Editing a nanobody against a Methylorubrum CPCC domain

The target, a cysteine-rich CPCC domain-containing protein from Methylorubrum: MDTDSSRADHSCPCCRCLTLDERGRFEIGPVCFWEDDGQDDRDADIVRGGPNRGLSLTEARRNYATCGAADPIDLPHVRPPTASER

The starting binder, a nanobody: EVQLVESGGGLVQPGGSLRLSCVGSGRKMDLQHSGWYRQAPGQEPEFLARITTHRDVYYADSVKGRFTISRDLAKSTVYLQMDYLKPEDTAVYYCNAREMRLRITAWGQGTQVTVSS

Here is the predicted structure of the unmutated complex.
Amino acid sequence: MDTDSSRADHSCPCCRCLTLDERGRFEIGPVCFWEDDGQDDRDADIVRGGPNRGLSLTEARRNYATCGAADPIDLPHVRPPTASER
Amino acid sequence: EVQLVESGGGLVQPGGSLRLSCVGSGRKMDLQHSGWYRQAPGQEPEFLARITTHRDVYYADSVKGRFTISRDLAKSTVYLQMDYLKPEDTAVYYCNAREMRLRITAWGQGTQVTVSS
Repeated sequence: MDTDSSRADHSCPCCRCLTLDERGRFEIGPVCFWEDDGQDDRDADIVRGGPNRGLSLTEARRNYATCGAADPIDLPHVRPPTASER
Repeated sequence: EVQLVESGGGLVQPGGSLRLSCVGSGRKMDLQHSGWYRQAPGQEPEFLARITTHRDVYYADSVKGRFTISRDLAKSTVYLQMDYLKPEDTAVYYCNAREMRLRITAWGQGTQVTVSS
């Protein structure tokens, strides 16, 4: 029973899957390919112009719901979540 | 265990160029998903560039046209060519590399770049 293999215990703010070890550390989630720059609900509408280019988190969430990636250009890089990531 | 070491930083005058290297070591390192970031004192860390497995490259708007990411997988090295440097480029520069299947990210210790006359 246990537990030592995964260190992801934070949800990606885009896809909500448990794919991050920490928030705000520029980790890229493998499910949606959002790079976690620390944005969350409070600043989801802001376009920062950084690792997620011209996307706000709000737009990235919409894209994920529609096509399966935070940015459609990154569809070749994503995968479905595992059971433990849901 | 994967280790990354940045090098190539230093002091340069405005308008100058530097080439940073990020060398991977340890277990066989796949640098196919790699990036460069920087942090100036008192500032938040800033994304600069990323290169993916399929050789797609992405740049932050602040450096597009001046910085170029590339890599040499045979040497386990990722590069950042920096041209037309400005004083605001002064920072510690970091590389990372990612193994996406295992969700492992390795970071280097950083190399200082100072742009000053």

Numbering is sequential along each chain, with no antibody scheme applied. All structures and binding effects here are inferred by computation, not measured.

The site includes the target's strand residues F26, I28, F33 and E35, loop residues P30, G50, P51, R53 and H77, and a helix bearing I73 and D74. Initially, the binder's framework lies against target F26, G50 and P51, its CDR2 loop reaches R53, D74 and H77, and its CDR3 covers I28, P30 and F33. Binder R50 and R98 both form salt bridges with target E35.

Step 1. Binding strength for the T52Q/D56E/R98A variant is predicted to be lower than for the starting design, our running best. No reliable pose emerges. In CDR3, R98 hydrogen-bonds to the target's F26 backbone, lies against I28 and pairs with E35, work that alanine's methyl group cannot take over. The CDR2 edits near target H77 may also contribute.

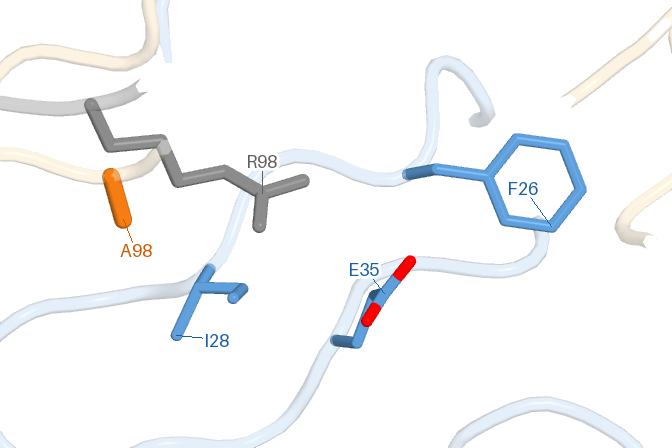
R98A beside target F26, I28 and E35, with the old side chain gray, the new one orange and target residues blue. Dashes in these pictures mark polar contacts in a single prediction; the discussion ignores those that don't recur across predictions.

Step 2. For T52N/R103L, the prediction is unfavorable, and the binder's placement is uncertain. The original T52 rests on target H77. R103 of CDR3 touches target P30 and pairs with E85, although it also approaches the like-charged R79. Leucine would remove both the repulsion and the attraction.

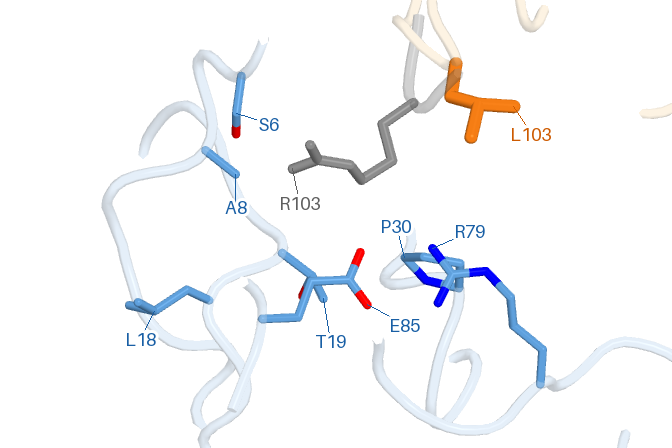
R103L, overlaid on the earlier pose, with target P30, R79 and E85.

Step 3. The D56Y/Y58K variant is expected to engage the target less strongly than the running best, and has no dependable pose. In CDR2, D56 only grazes target H77, whereas Y58 lies against R53 and hydrogen-bonds to D74. Lysine could bring unwelcome positive charge beside that target arginine.

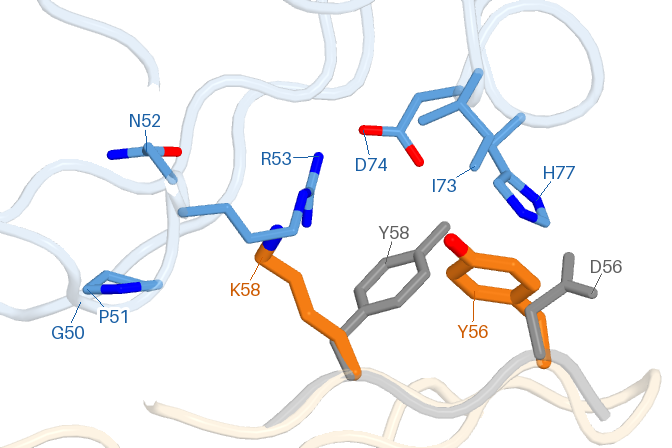
Y58K and D56Y, overlaid on the earlier pose, with target R53, D74 and H77.

Step 4. Predicted binding for T52S/R98V/R103K falls below the running best, with no trustworthy pose. Serine trims the side chain facing target H77, and lysine preserves the charge facing E85. Valine, however, offers nothing polar to target F26's backbone or E35, a plausible cost.

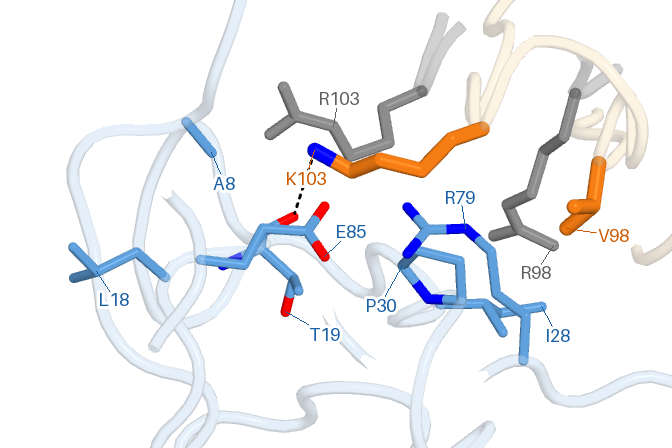
R103K and R98V with target I28, P30, E35 and E85.

Step 5. R98G/R103L is computed to be unfavorable, and its pose is unresolved. CDR3 gives up the arginines that pair with target E35 and E85, and glycine may also loosen the loop.

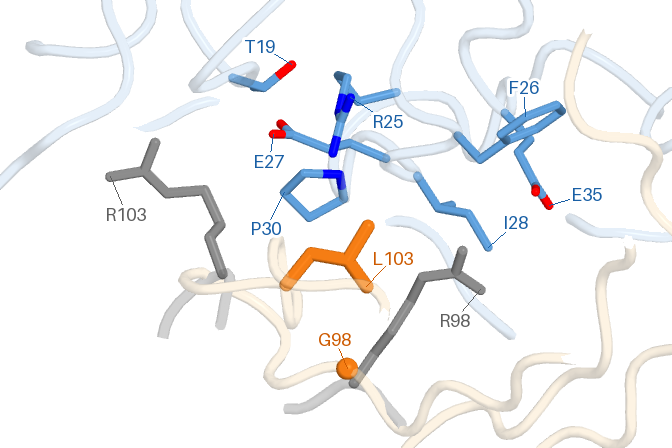
R103L and R98G, overlaid on the earlier pose, with target F26, I28, P30 and E35.

Step 6. The R55Y/M100I variant is predicted to engage the target far more strongly, and becomes the running best. I100 covers the same hydrophobic patch as methionine, target I28, P30 and F33. Position 55 in CDR2 makes no lasting contact before or after. Elsewhere, binder D61 and R101 gain hydrogen bonds to the target backbone at G49 and P76, while T52 eases off H77. The stiffer, branched isoleucine may steady CDR3, but neither edit can be credited separately.

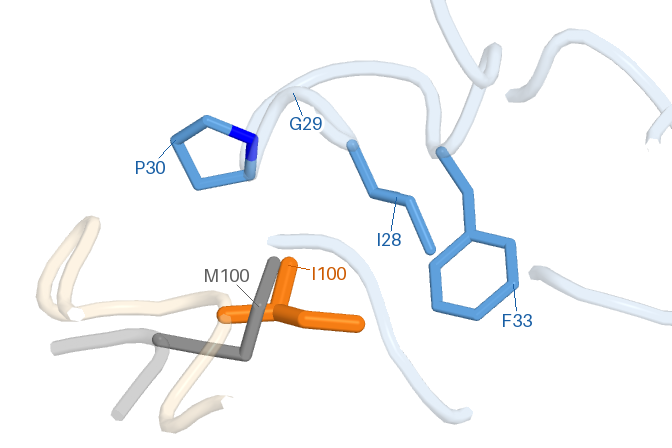
M100I with target I28, G29, P30 and F33.

Step 7. Modelled binding for H33Y/R50A seems level with the running best, which is retained. In CDR1, Y33 keeps histidine's contact with target F33 but loses H77. In CDR2, alanine gives up R50's contact with target I28, salt bridge to E35 and hydrogen bond to the P51 backbone. Binder Y58 moves from target D74 toward G50 and P51, perhaps compensating. R50 therefore looks dispensable in this combination.

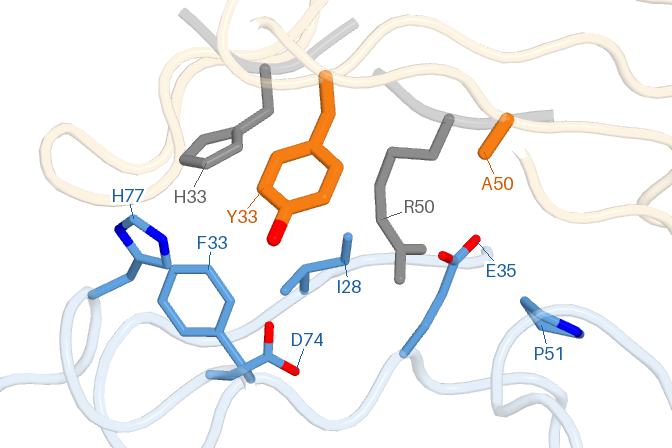
H33Y and R50A with target I28, F33, E35 and P51.

Step 8. For R50F/I100L, the prediction is strongly unfavorable, with no credible pose. Since alanine was tolerated at 50, lost arginine contacts seem an incomplete explanation. A rigid ring may fit poorly between target E35 and P51, or leucine's different branching may disturb packing on I28, P30 and F33.

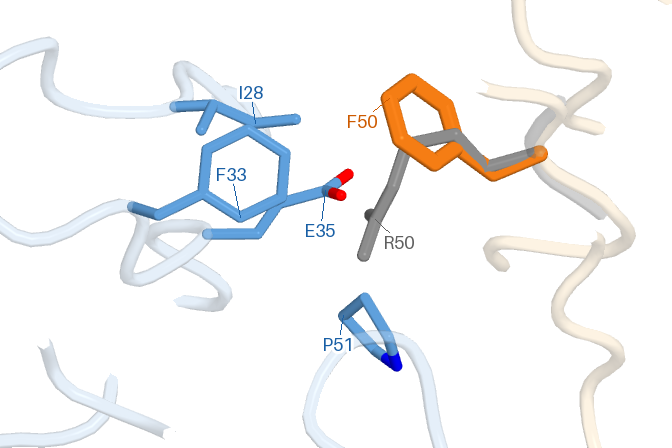
R50F, overlaid on the earlier pose, with target I28, F33, E35 and P51.

Step 9. The T52M/Y59K variant is expected to bind more strongly, and both edits enter the running best. Threonine was only brushing target H77, while the longer, flexible methionine lies against both H77 and F33, a suitable setting for a nonpolar chain. Position 59 makes no persistent contact either way. Binder Y58 gains a hydrogen bond to the target's G50 backbone and packing on P51, though H33 and H54 lose H77 and R50 loses I28.

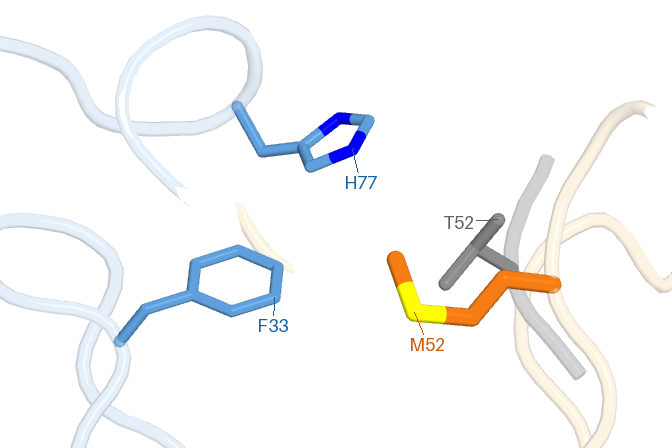
T52M with target F33 and H77.

Step 10. Binding strength for M29L/H33V/R98Y is predicted to be far below the running best. In CDR1, position 29 stays off the target and V33 only skims I28, which histidine packed against. Y98 still touches target I28 and hydrogen-bonds to its backbone, but lacks arginine's links to F26 and E35. Binder I100 also loses target I28, suggesting that CDR3 sits less snugly.

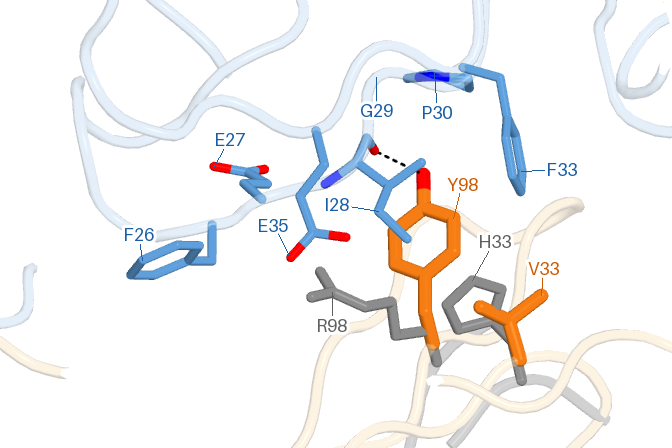
R98Y and H33V with target F26, I28, F33 and E35.

Step 11. T53Q/R101W/R103S is computed to be strongly unfavorable. Binder position 53 loses its faint touch on target H77. In CDR3, W101 packs against target R79 and keeps the hydrogen bond to H77, but loses that to V78. Serine is too short to reproduce R103's packing on target T19 and P30, and has no charge for E85. Any of these losses could contribute.

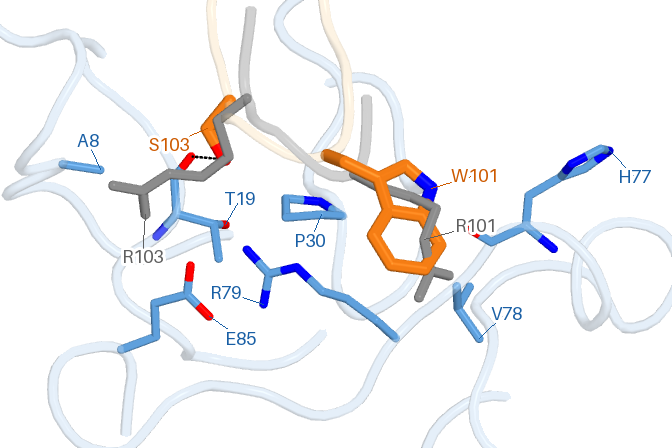
R103S and R101W with target T19, P30, H77, V78, R79 and E85.

Step 12. The Y58I/R103G variant is predicted to bind about as strongly as the running best, which stands. Isoleucine preserves packing on target P51 and R53 but cannot hydrogen-bond to G50. Glycine abandons target T19, P30 and E85, while binder R50 and W107 regain packing on target I28 and F26. Evidently the R103 salt bridge is not always needed, which weakens it as an explanation for earlier losses.

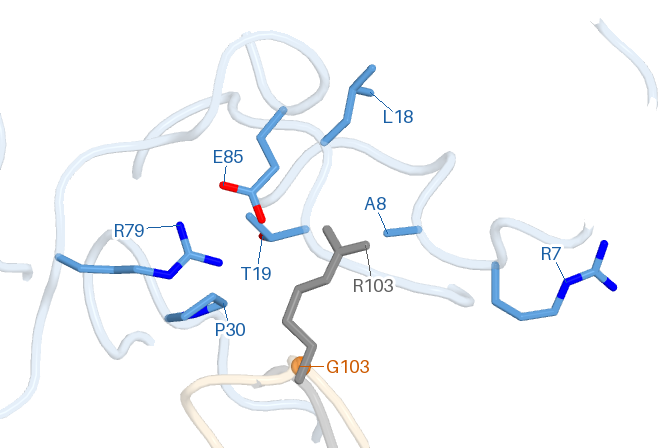
R103G with target T19, P30 and E85.

Step 13. Predicted binding for R98L/I100T is far weaker than for the running best, and the pose shifts. Leucine touches target F33 instead of F26, I28 and E35. Threonine branches like isoleucine but is smaller and polar, and makes no stable contact with the target's hydrophobic patch. Disturbing both CDR3 positions probably unseats the loop.

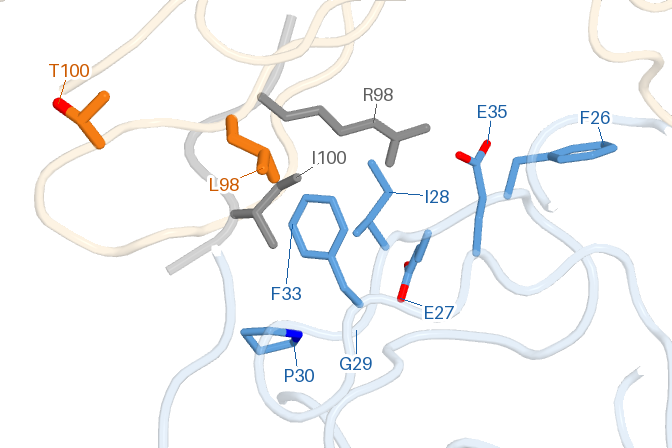
R98L and I100T with target F26, I28, P30, F33 and E35.

Step 14. For R50H/I100L/R103K, the prediction is unfavorable. Histidine loses R50's hydrogen bond to the target's P51 backbone, and lysine trades the E85 salt bridge for a hydrogen bond to T19. L100 retains only F33 of the target patch, losing I28 and P30. Shape may thus matter at 100 as well as hydrophobicity.

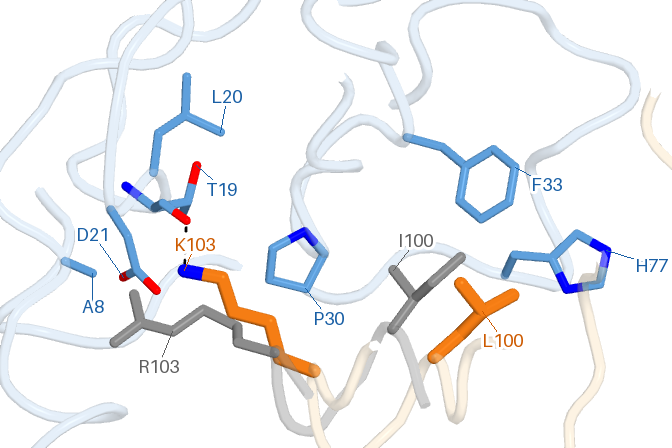
R103K and I100L with target T19, P30, F33 and H77.

Step 15. The Y58L/R103K variant is expected to engage the target less strongly than the running best. Lysine keeps arginine's contacts with target T19, P30 and E85. Leucine keeps the packing on target P51 and R53 but loses the G50 hydrogen bond. Isoleucine lost that bond too without a net penalty, so the contacts leave this decline unexplained.

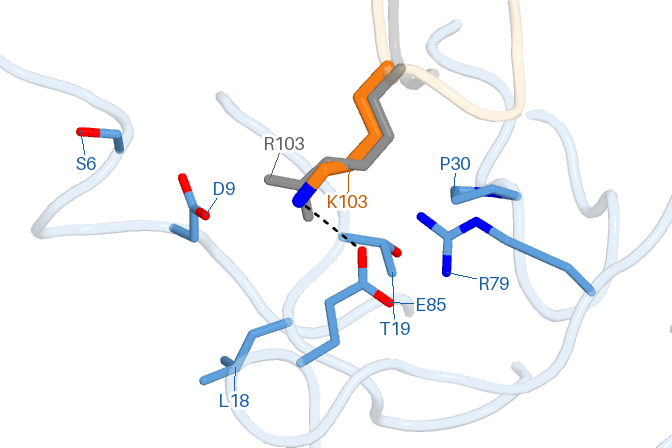
R103K with target T19, P30 and E85.

Step 16. Computed binding for Y58E/R98K seems level with the running best, and neither edit is kept. Glutamate retains packing on target P51 and R53, exchanging the G50 hydrogen bond for a salt bridge to R53. Lysine loses the bridge to target E35 but still hydrogen-bonds to the F26 backbone and lies along I28. A long, positive side chain reaching that backbone may be what position 98 chiefly needs.

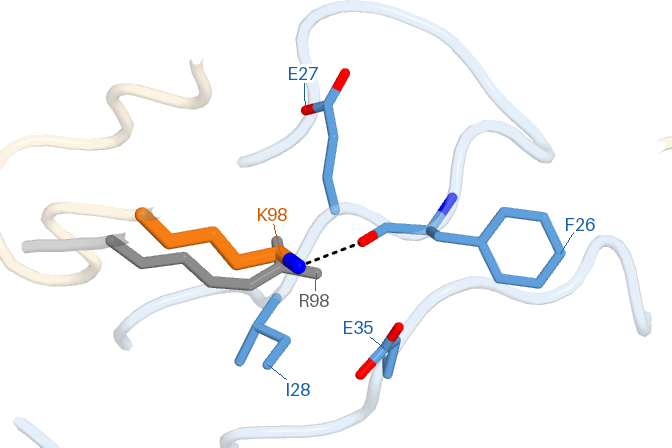
R98K with target F26, E27, I28 and E35.

Step 17. Y58I/R98Y is predicted to be strongly unfavorable, and the binder shifts. I58 again packs on target P51 and R53. Y98 lies against target I28 and F33 without the polar links to F26 and E35, and binder I100 loses I28. Because Y58I was tolerated alongside R103G, suspicion falls mainly on R98Y.

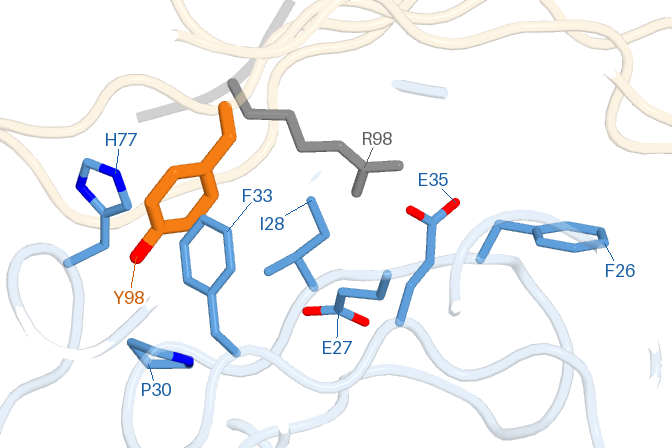
R98Y with target F26, I28, F33 and E35.

Step 18. The D56P/L102T/T105N variant is predicted to bind more strongly, and becomes the running best. Positions 56 in CDR2 and 102 in CDR3 have no sustained target contact before or after, and N105 newly grazes target E27. The notable gain is at binder Y55, which now packs on target I73 and H77 and hydrogen-bonds to D74. Meanwhile, M52 loses target F33 and R101 loses its bonds to V78 and R79. Proline may shape CDR2 to present the neighboring tyrosine, although no variant isolates this effect.

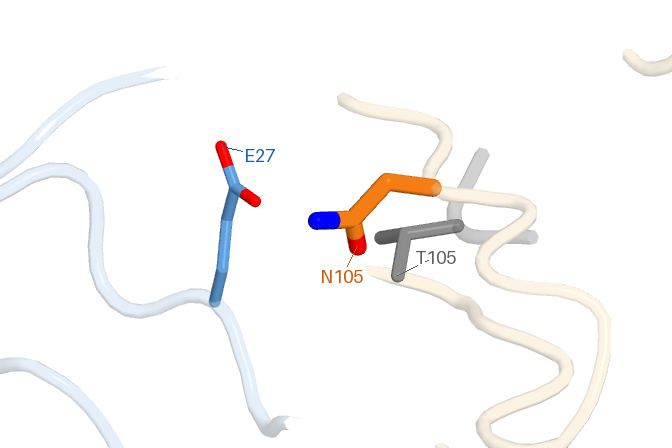
T105N with target E27.

The best design overall carries T52M/R55Y/D56P/Y59K/M100I/L102T/T105N. It is predicted to bind far more strongly than the start, with a confidently modelled interface.

Its sequence: EVQLVESGGGLVQPGGSLRLSCVGSGRKMDLQHSGWYRQAPGQEPEFLARIMTHYPVYKADSVKGRFTISRDLAKSTVYLQMDYLKPEDTAVYYCNAREIRTRINAWGQGTQVTVSS

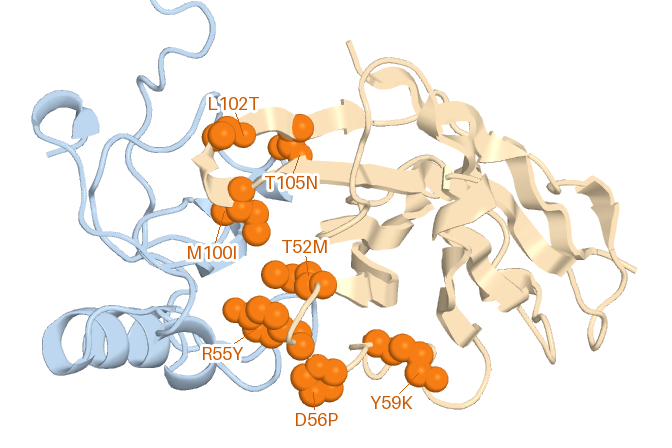
The final complex, with the target pale blue, the binder pale orange and side chains that differ from the start as orange spheres.

The predictions favor a binder that grips the target strand through CDR3. Position 98 wants arginine, or possibly lysine, lying along target I28 and hydrogen-bonding to the F26 backbone. Position 100 suits isoleucine, covering target I28, P30 and F33. Around these, the framework's Y37, P45 and W107 enclose target F26 and F47 covers G50 and P51, although those binder positions were never varied.

In CDR2, the favored combination has methionine at 52 and tyrosine at 55 followed by proline, with the tyrosine's ring against target I73 and H77 and its hydroxyl available to D74. Position 58 needs to cover target P51 and R53, with tyrosine retained and isoleucine or glutamate tolerated in particular pairings. Binder R50 and R103 end up paired with target E35 and D21 respectively, but each can be shortened in some contexts.

The predictions disfavor uncharged residues at 98, leucine or threonine at 100, rings at 50 and lysine at 58 or 103. Every step combines edits, so these cautions are inferences, best supported at position 98.